# A helical minibinder on a TusA family sulfurtransferase

The surface covered by the binder lay mostly along the helices of a TusA family sulfurtransferase from Psychrobacter. Proline, methionine, leucine and phenylalanine side chains formed a nonpolar patch, bordered by charged and polar groups. All structures and binding outcomes described here came from calculations on modelled complexes, with nothing measured experimentally.

Target sequence: MIHINLASDDQQALLKNSLDTLPVSETEKLNAITPELNITALVDGRGLACPMPLLKTKVALRTMKPSESVYILATDPNSQTDLDAFCQQAGLQLVLSTLSNKSLDDSLEKLDTIFHLIITKTNGN

Starting binder sequence: NIDDEFFEESLKQMIIIWFDIADDEEDESQIDFFVKIILRALMKIKNKEKVLKVFEKIEKQLRKEKPSENAIKLFEKIKEIYKKKN

The binder's first helix lay against target Met52, Leu55, Val59 and Arg62. Its second covered target Pro51, Leu54 and Phe86 and reached Lys58, Asp82 and Gln89. Each round altered the baseline, meaning the best design up to that point.

## Round 1: Serine for Asp20, glycine for Ile37

Serine replaced binder Asp20, which had made a salt bridge and a backbone hydrogen bond with target Arg62. Glycine replaced Ile37, which had rested against target Pro51 and Leu54.

Predicted affinity was far lower, and no reliable bound arrangement emerged. Losing the charge pair could have contributed, as could placing flexible glycine within a helix.

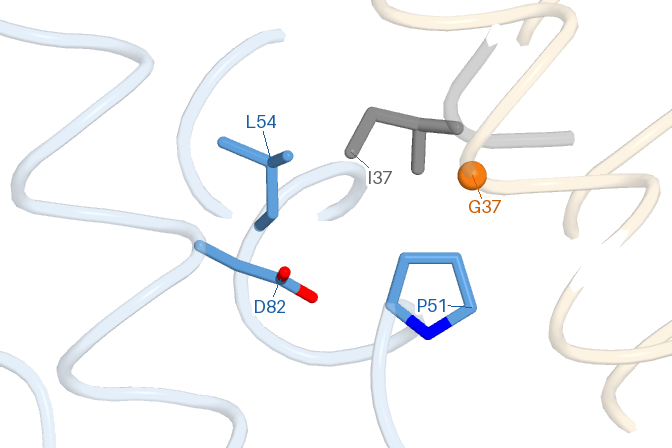
Glycine in place of Ile37 near target Pro51, Leu54 and Asp82, with the old side chain gray, the new residue orange and target residues blue. Each close-up shows one of several predicted models, with close polar atoms joined by dashes; the discussion ignores those that don't recur across predictions.

## Round 2: Valine for Ile17, tyrosine for Arg40

The binder received valine in place of Ile17, a neighbor of target Met52 and Leu55, and tyrosine in place of Arg40, the salt-bridge partner of target Asp82.

The calculation strongly disfavored the pair and could not place the binder with confidence. Valine may have had too little reach, or the tyrosine ring may have fitted poorly.

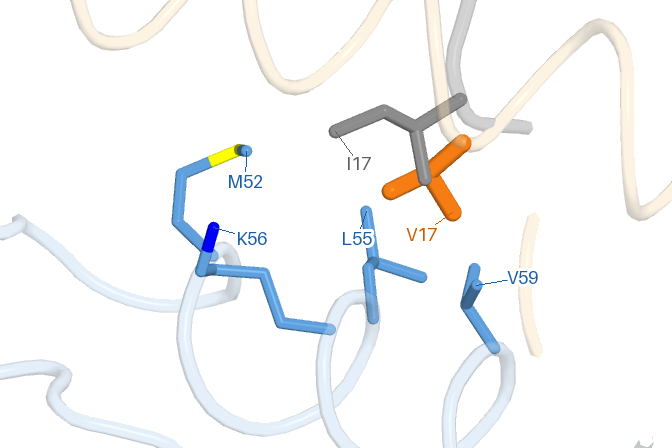
Valine in place of Ile17, beside target Met52, Leu55, Lys56 and Val59.

## Round 3: Valine for Ile21, asparagine for Phe33, lysine for Arg40

Binder Ile21, which had touched target Leu55 and Val59, became valine. Phe33, set among target Leu54, Ala85, Phe86 and Gln89, became asparagine, and Arg40, paired with target Asp82, became lysine.

These changes were predicted to weaken binding greatly, leaving no trustworthy model of the contacts. Exchanging a broad ring for a small polar amide was a plausible cause, although it was not isolated.

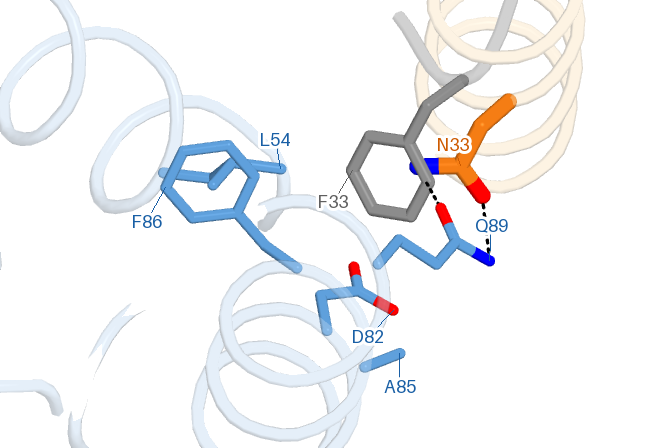
Asparagine in place of Phe33, among target Leu54, Ala85, Phe86 and Gln89.

## Round 4: Glutamate for Asp24, valine for Ile37

Glutamate took the place of binder Asp24, another partner of target Arg62, and valine that of Ile37, over target Pro51 and Leu54.

Predicted affinity was essentially unchanged, so the starting design remained the baseline. Glutamate kept the salt bridge and also leaned against Arg62, while valine reached both nonpolar partners. Preserving each position's chemistry apparently preserved its role.

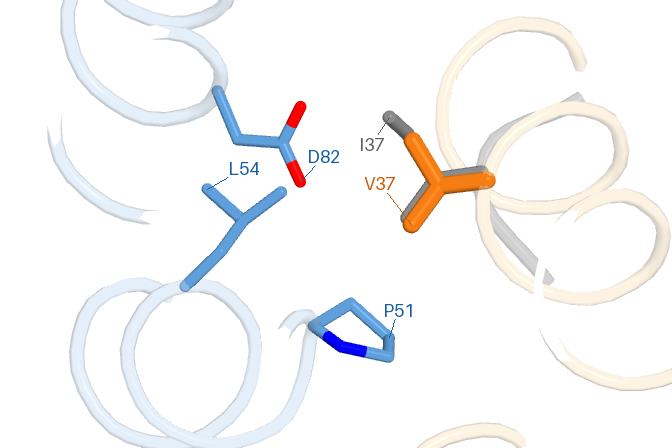
Valine in place of Ile37, near target Pro51, Leu54 and Asp82.

## Round 5: Asparagine for Phe33, phenylalanine for Ile38, serine for Lys44

Asparagine again replaced binder Phe33, removing the ring beside target Leu54 and Phe86. Ile38, against target Leu55, became phenylalanine, and Lys44, which had grazed target Asn78, became serine.

The complex was predicted to be much less stable, and its geometry was uncertain. Suspicion again fell on the loss of Phe33, though crowding at position 38 was also possible.

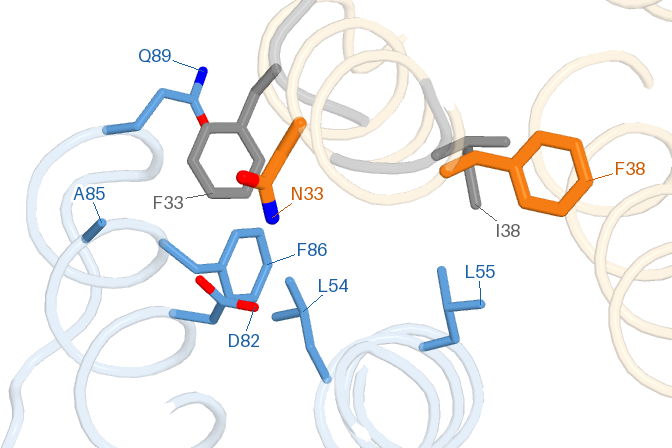
Asparagine in place of Phe33 and phenylalanine in place of Ile38, overlaid on the earlier pose near target Leu54, Leu55 and Phe86.

## Round 6: Leucine for Ile17, alanine for Ile37, lysine for Arg40

Leucine replaced binder Ile17 against target Met52 and Leu55, alanine replaced Ile37 over Pro51 and Leu54, and lysine replaced Arg40 opposite Asp82.

Predicted affinity was higher, and all three changes entered the baseline. Leu17 kept both partners, but Ala37 only brushed the target, Lys40 made no lasting contact, and binder Ile38 slipped off target Leu55. These thinner contacts did not explain the gain. Leucine and alanine suit helices better than isoleucine does, which may have helped.

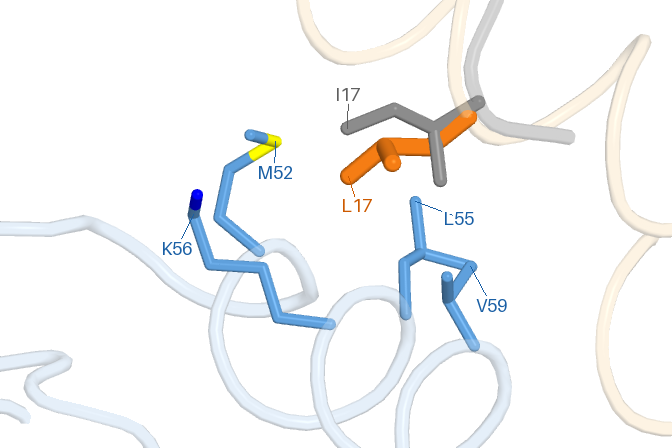
Leucine in place of Ile17, beside target Met52, Leu55, Lys56 and Val59.

## Round 7: Leucine for Phe34, valine for Ile38

Binder Phe34, which had spanned target Leu54, Leu55, Lys58 and Phe86, became leucine. Ile38, by now just skimming target Pro51, became valine.

The pair was predicted to destabilize the complex severely. Leu34 retained only Lys58, Val38 stayed marginal, and binder Lys40 formed a salt bridge with target Asp82. That bridge seemingly could not make up for the ring's lost nonpolar coverage.

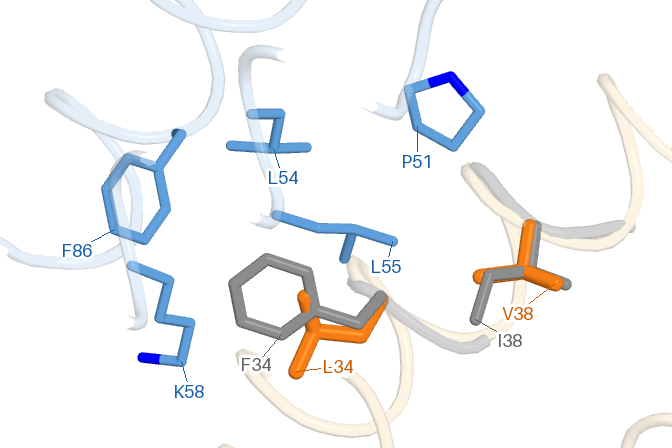
Leucine in place of Phe34 and valine in place of Ile38, near target Pro51, Leu54, Leu55, Lys58 and Phe86.

## Round 8: Phenylalanine for Leu17, valine for Asp24, aspartate for Phe34

Phenylalanine replaced binder Leu17 at target Met52 and Leu55, and valine replaced Asp24 at Arg62. Aspartate replaced Phe34 in the middle of the nonpolar patch.

Predicted affinity fell steeply. Phe17 met target Met52 and Lys56, while Asp34 touched Leu55 and paired with Lys58. Val24 still lay against target Arg62, but both salt bridges to that residue disappeared. A carboxylate was probably a poor substitute for a ring on such an oily surface.

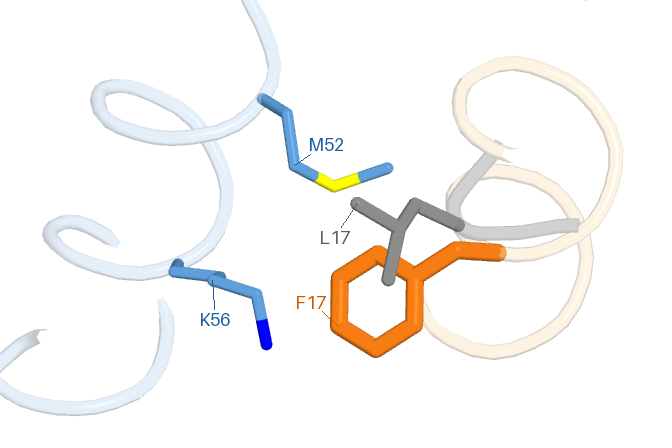
Phenylalanine in place of Leu17 near target Met52 and Lys56, with the old binder overlaid on the new pose.

## Round 9: Asparagine for Gln13, leucine for Ile21

Binder Gln13, in light contact with target Met52, became asparagine. Ile21, seated against target Leu55, Lys58 and Val59, became leucine.

This variant was heavily disfavored by the calculation. Asn13 had no stable partner, Leu21 moved to target Arg62, and Leu17 lost both its contacts, while binder Phe7 and Leu11 reached target Met52. The first helix appeared to have shifted, perhaps because leucine branches differently from isoleucine.

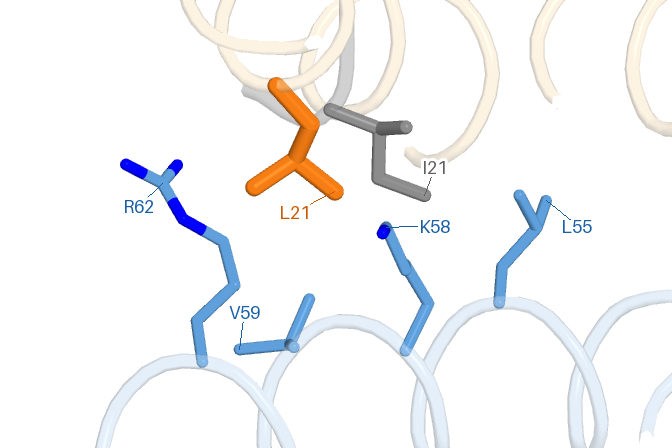
Leucine in place of Ile21, near target Leu55, Lys58, Val59 and Arg62.

## Round 10: Leucine for Trp18, arginine for Lys44

The binder took leucine in place of Trp18, which had no consistent target contact, and arginine in place of Lys44, which had scarcely reached target Asn78.

Together they were predicted to strengthen binding, and both were carried forward. Arg44 settled against Asn78, while Leu18 remained off the interface. Binder Met14, Gln30 and Ala37 gained packing with target Leu55, Gln89 and Pro51, respectively, and Ala41 left Pro51. Arginine's reach or a subtle repacking around the smaller leucine could have been responsible.

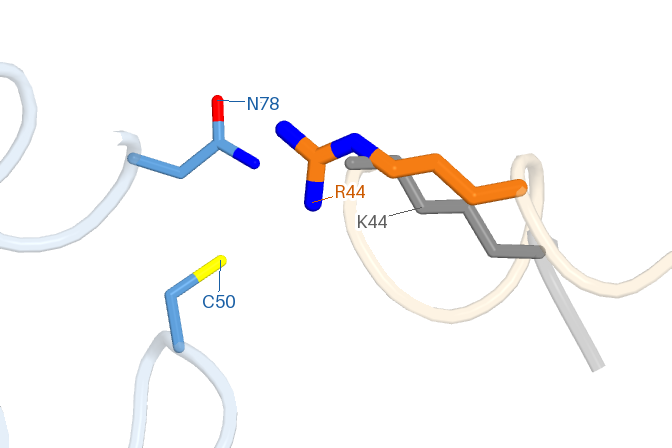
Arginine in place of Lys44, near target Cys50 and Asn78.

## Round 11: Phenylalanine for Leu17, leucine for Ile21, isoleucine for Phe34

Three binder residues touching target Leu55 changed together: Leu17 to phenylalanine, Ile21 to leucine and Phe34 to isoleucine.

The result was a much lower predicted affinity. Phe17 added target Lys56, but Leu21 traded Leu55 and Val59 for Arg62, and Ile34 missed Leu54 and Phe86. All three remained hydrophobic, suggesting that shape mattered as well.

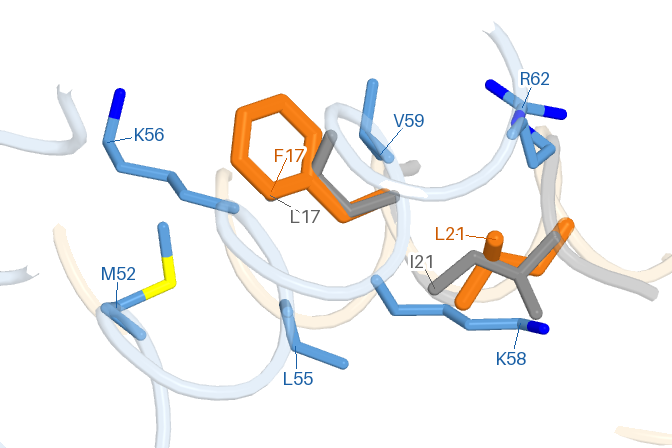
Phenylalanine in place of Leu17 and leucine in place of Ile21, along target Met52, Leu55, Lys56, Lys58 and Arg62.

## Round 12: Leucine for Gln30, isoleucine for Ala37, leucine for Ala41

Leucine replaced binder Gln30, which had hydrogen-bonded to target Lys58 and touched Phe86 and Gln89. Ala37, on target Pro51, reverted to isoleucine, and Ala41, on target Cys50, became leucine.

Binding was predicted to weaken sharply. Leu30 added target Ala90 but lacked the hydrogen bond, Ile37 regained Leu54, and Leu41 merely grazed Cys50 and Pro51. Binder Met14 and Leu17 each lost a partner, so the added bulk may have displaced the first helix.

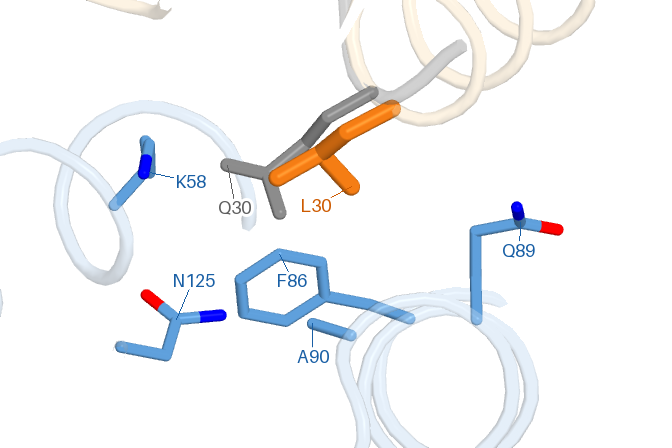
Leucine in place of Gln30, near target Lys58, Phe86, Gln89 and Ala90.

## Round 13: Aspartate for Glu25, valine for Gln30

Two binder partners of target Lys58 were shortened. Glu25, which had supplied a salt bridge from the loop, became aspartate, and the hydrogen-bonding Gln30 became valine.

Predicted affinity was lower. Asp25 lost steady contact, Val30 only brushed target Gln89, and binder Ile21 left target Leu55. Binder Glu26 took over the bridge to Lys58, apparently without fully replacing the two longer side chains.

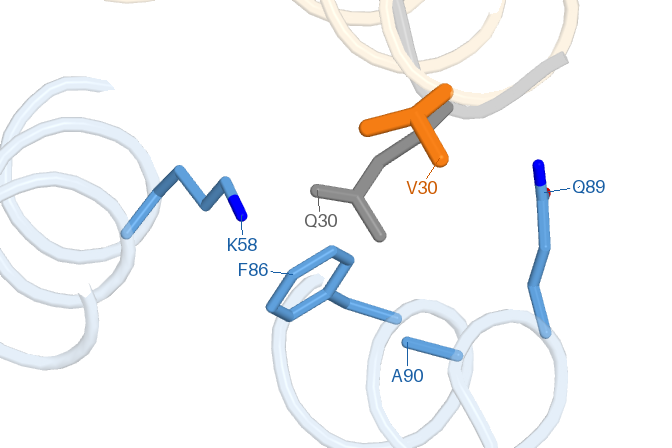
Valine in place of Gln30, near target Lys58, Phe86 and Gln89.

## Round 14: Valine for Ile38, arginine for Lys40, glycine for Ala41

Valine replaced binder Ile38, at the fringe of target Pro51 and Leu55. Arginine replaced the unengaged Lys40, and glycine replaced Ala41 on target Cys50.

The calculation showed no clear preference, and the baseline stood. Val38 contacted target Leu55 and Arg40 bridged to Asp82, while Gly41 made only glancing contact. Losses at binder Met14, Asp20 and Gln30 may have offset the gains.

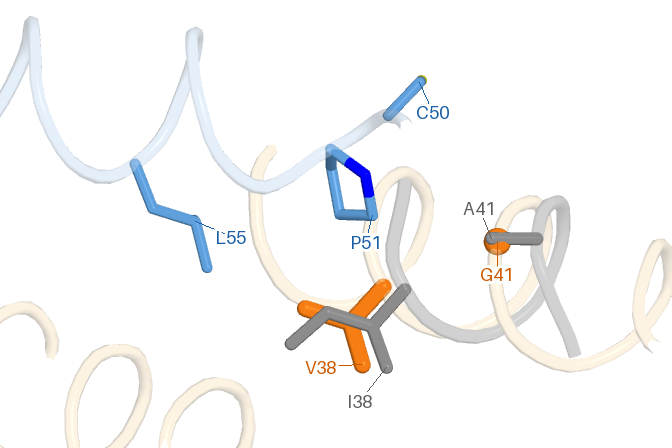
Valine in place of Ile38 and glycine in place of Ala41, near target Cys50, Pro51 and Leu55.

## Round 15: Valine for Phe33, leucine for Ile38, asparagine for Arg44

Binder Phe33, against target Leu54, Ala85, Phe86 and Gln89, became valine. The loosely engaged Ile38 became leucine, and Arg44, on target Asn78, became asparagine.

A large destabilization of the complex was predicted. Val33 kept only Phe86 and Gln89, Asn44 lost its partner, and hydrogen bonds from binder Asp20, Ser29 and Gln30 vanished. Leu38 reached target Pro51 and Lys40 paired with Asp82, probably too little to compensate.

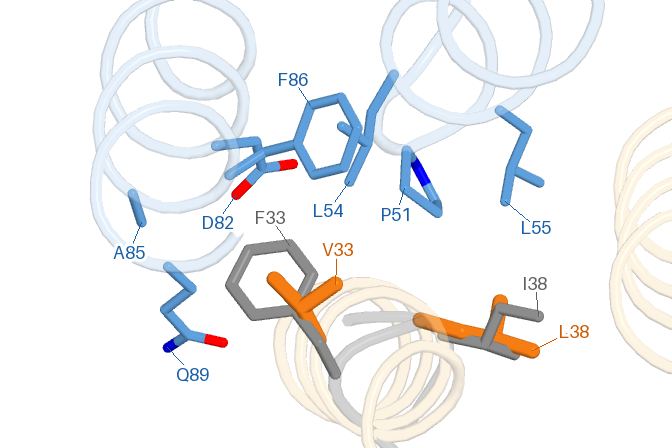
Valine in place of Phe33 and leucine in place of Ile38, near target Pro51, Leu54, Phe86 and Gln89.

## Round 16: Glutamate for Asp20, glutamine for Phe34, valine for Ala37

Glutamate replaced binder Asp20 at target Arg62, glutamine replaced Phe34 on the central patch, and valine replaced Ala37 on target Pro51.

The calculation disfavored this combination by a wide margin and yielded no dependable pose. Losing Phe34 was the likeliest cause, in keeping with the other substitutions there.

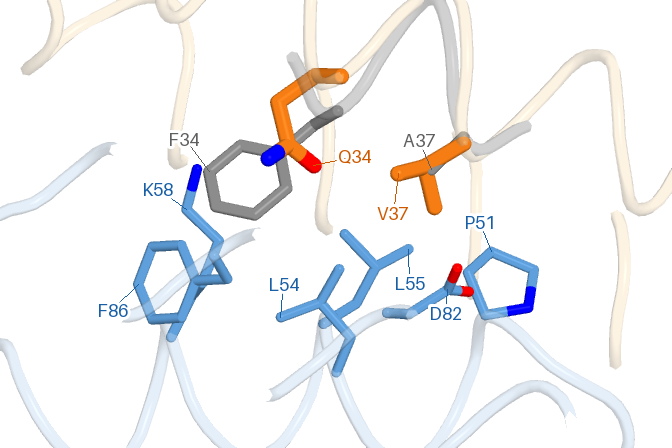
Glutamine in place of Phe34 and valine in place of Ala37, near target Pro51, Leu54, Leu55, Lys58 and Phe86.

## The final design and what the target wanted

The best design came from round 10 and carried Leu17, Leu18, Ala37, Lys40 and Arg44. Its predicted affinity was far higher than that of the starting binder, and its interface was modelled with confidence.

Final binder sequence: NIDDEFFEESLKQMIILLFDIADDEEDESQIDFFVKAILKALMRIKNKEKVLKVFEKIEKQLRKEKPSENAIKLFEKIKEIYKKKN

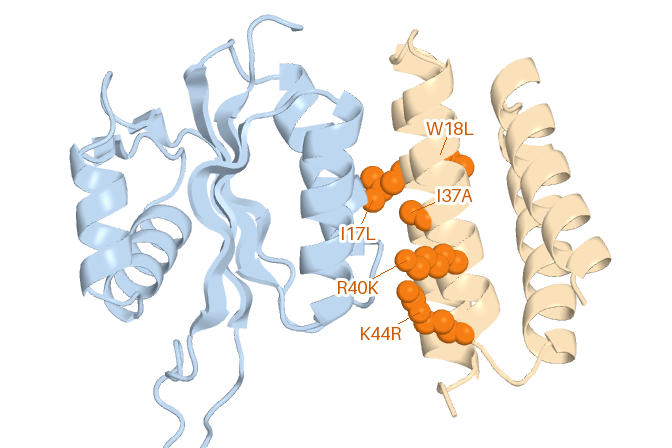
The final complex, with the target pale blue, the binder pale orange and side chains that differ from the start as orange spheres.

The predictions favored aromatic rings at binder positions 33 and 34, covering target Leu54 and Phe86, with Met14, Leu17 and Ile21 along target Met52, Leu55 and Val59. Around this core they favored an acidic Asp20 facing target Arg62, and the long polar Glu25 and Gln30 reaching Lys58. The best design also held small alanines at positions 37 and 41, by target Pro51 and Cys50, and an arginine by Asn78. A salt bridge to target Asp82 appeared dispensable.

Every variant that removed either ring, altered Ile21 or put phenylalanine at position 17 was strongly disfavored by the calculation. Those were the changes to avoid, although each came with others and its individual cost remained an inference.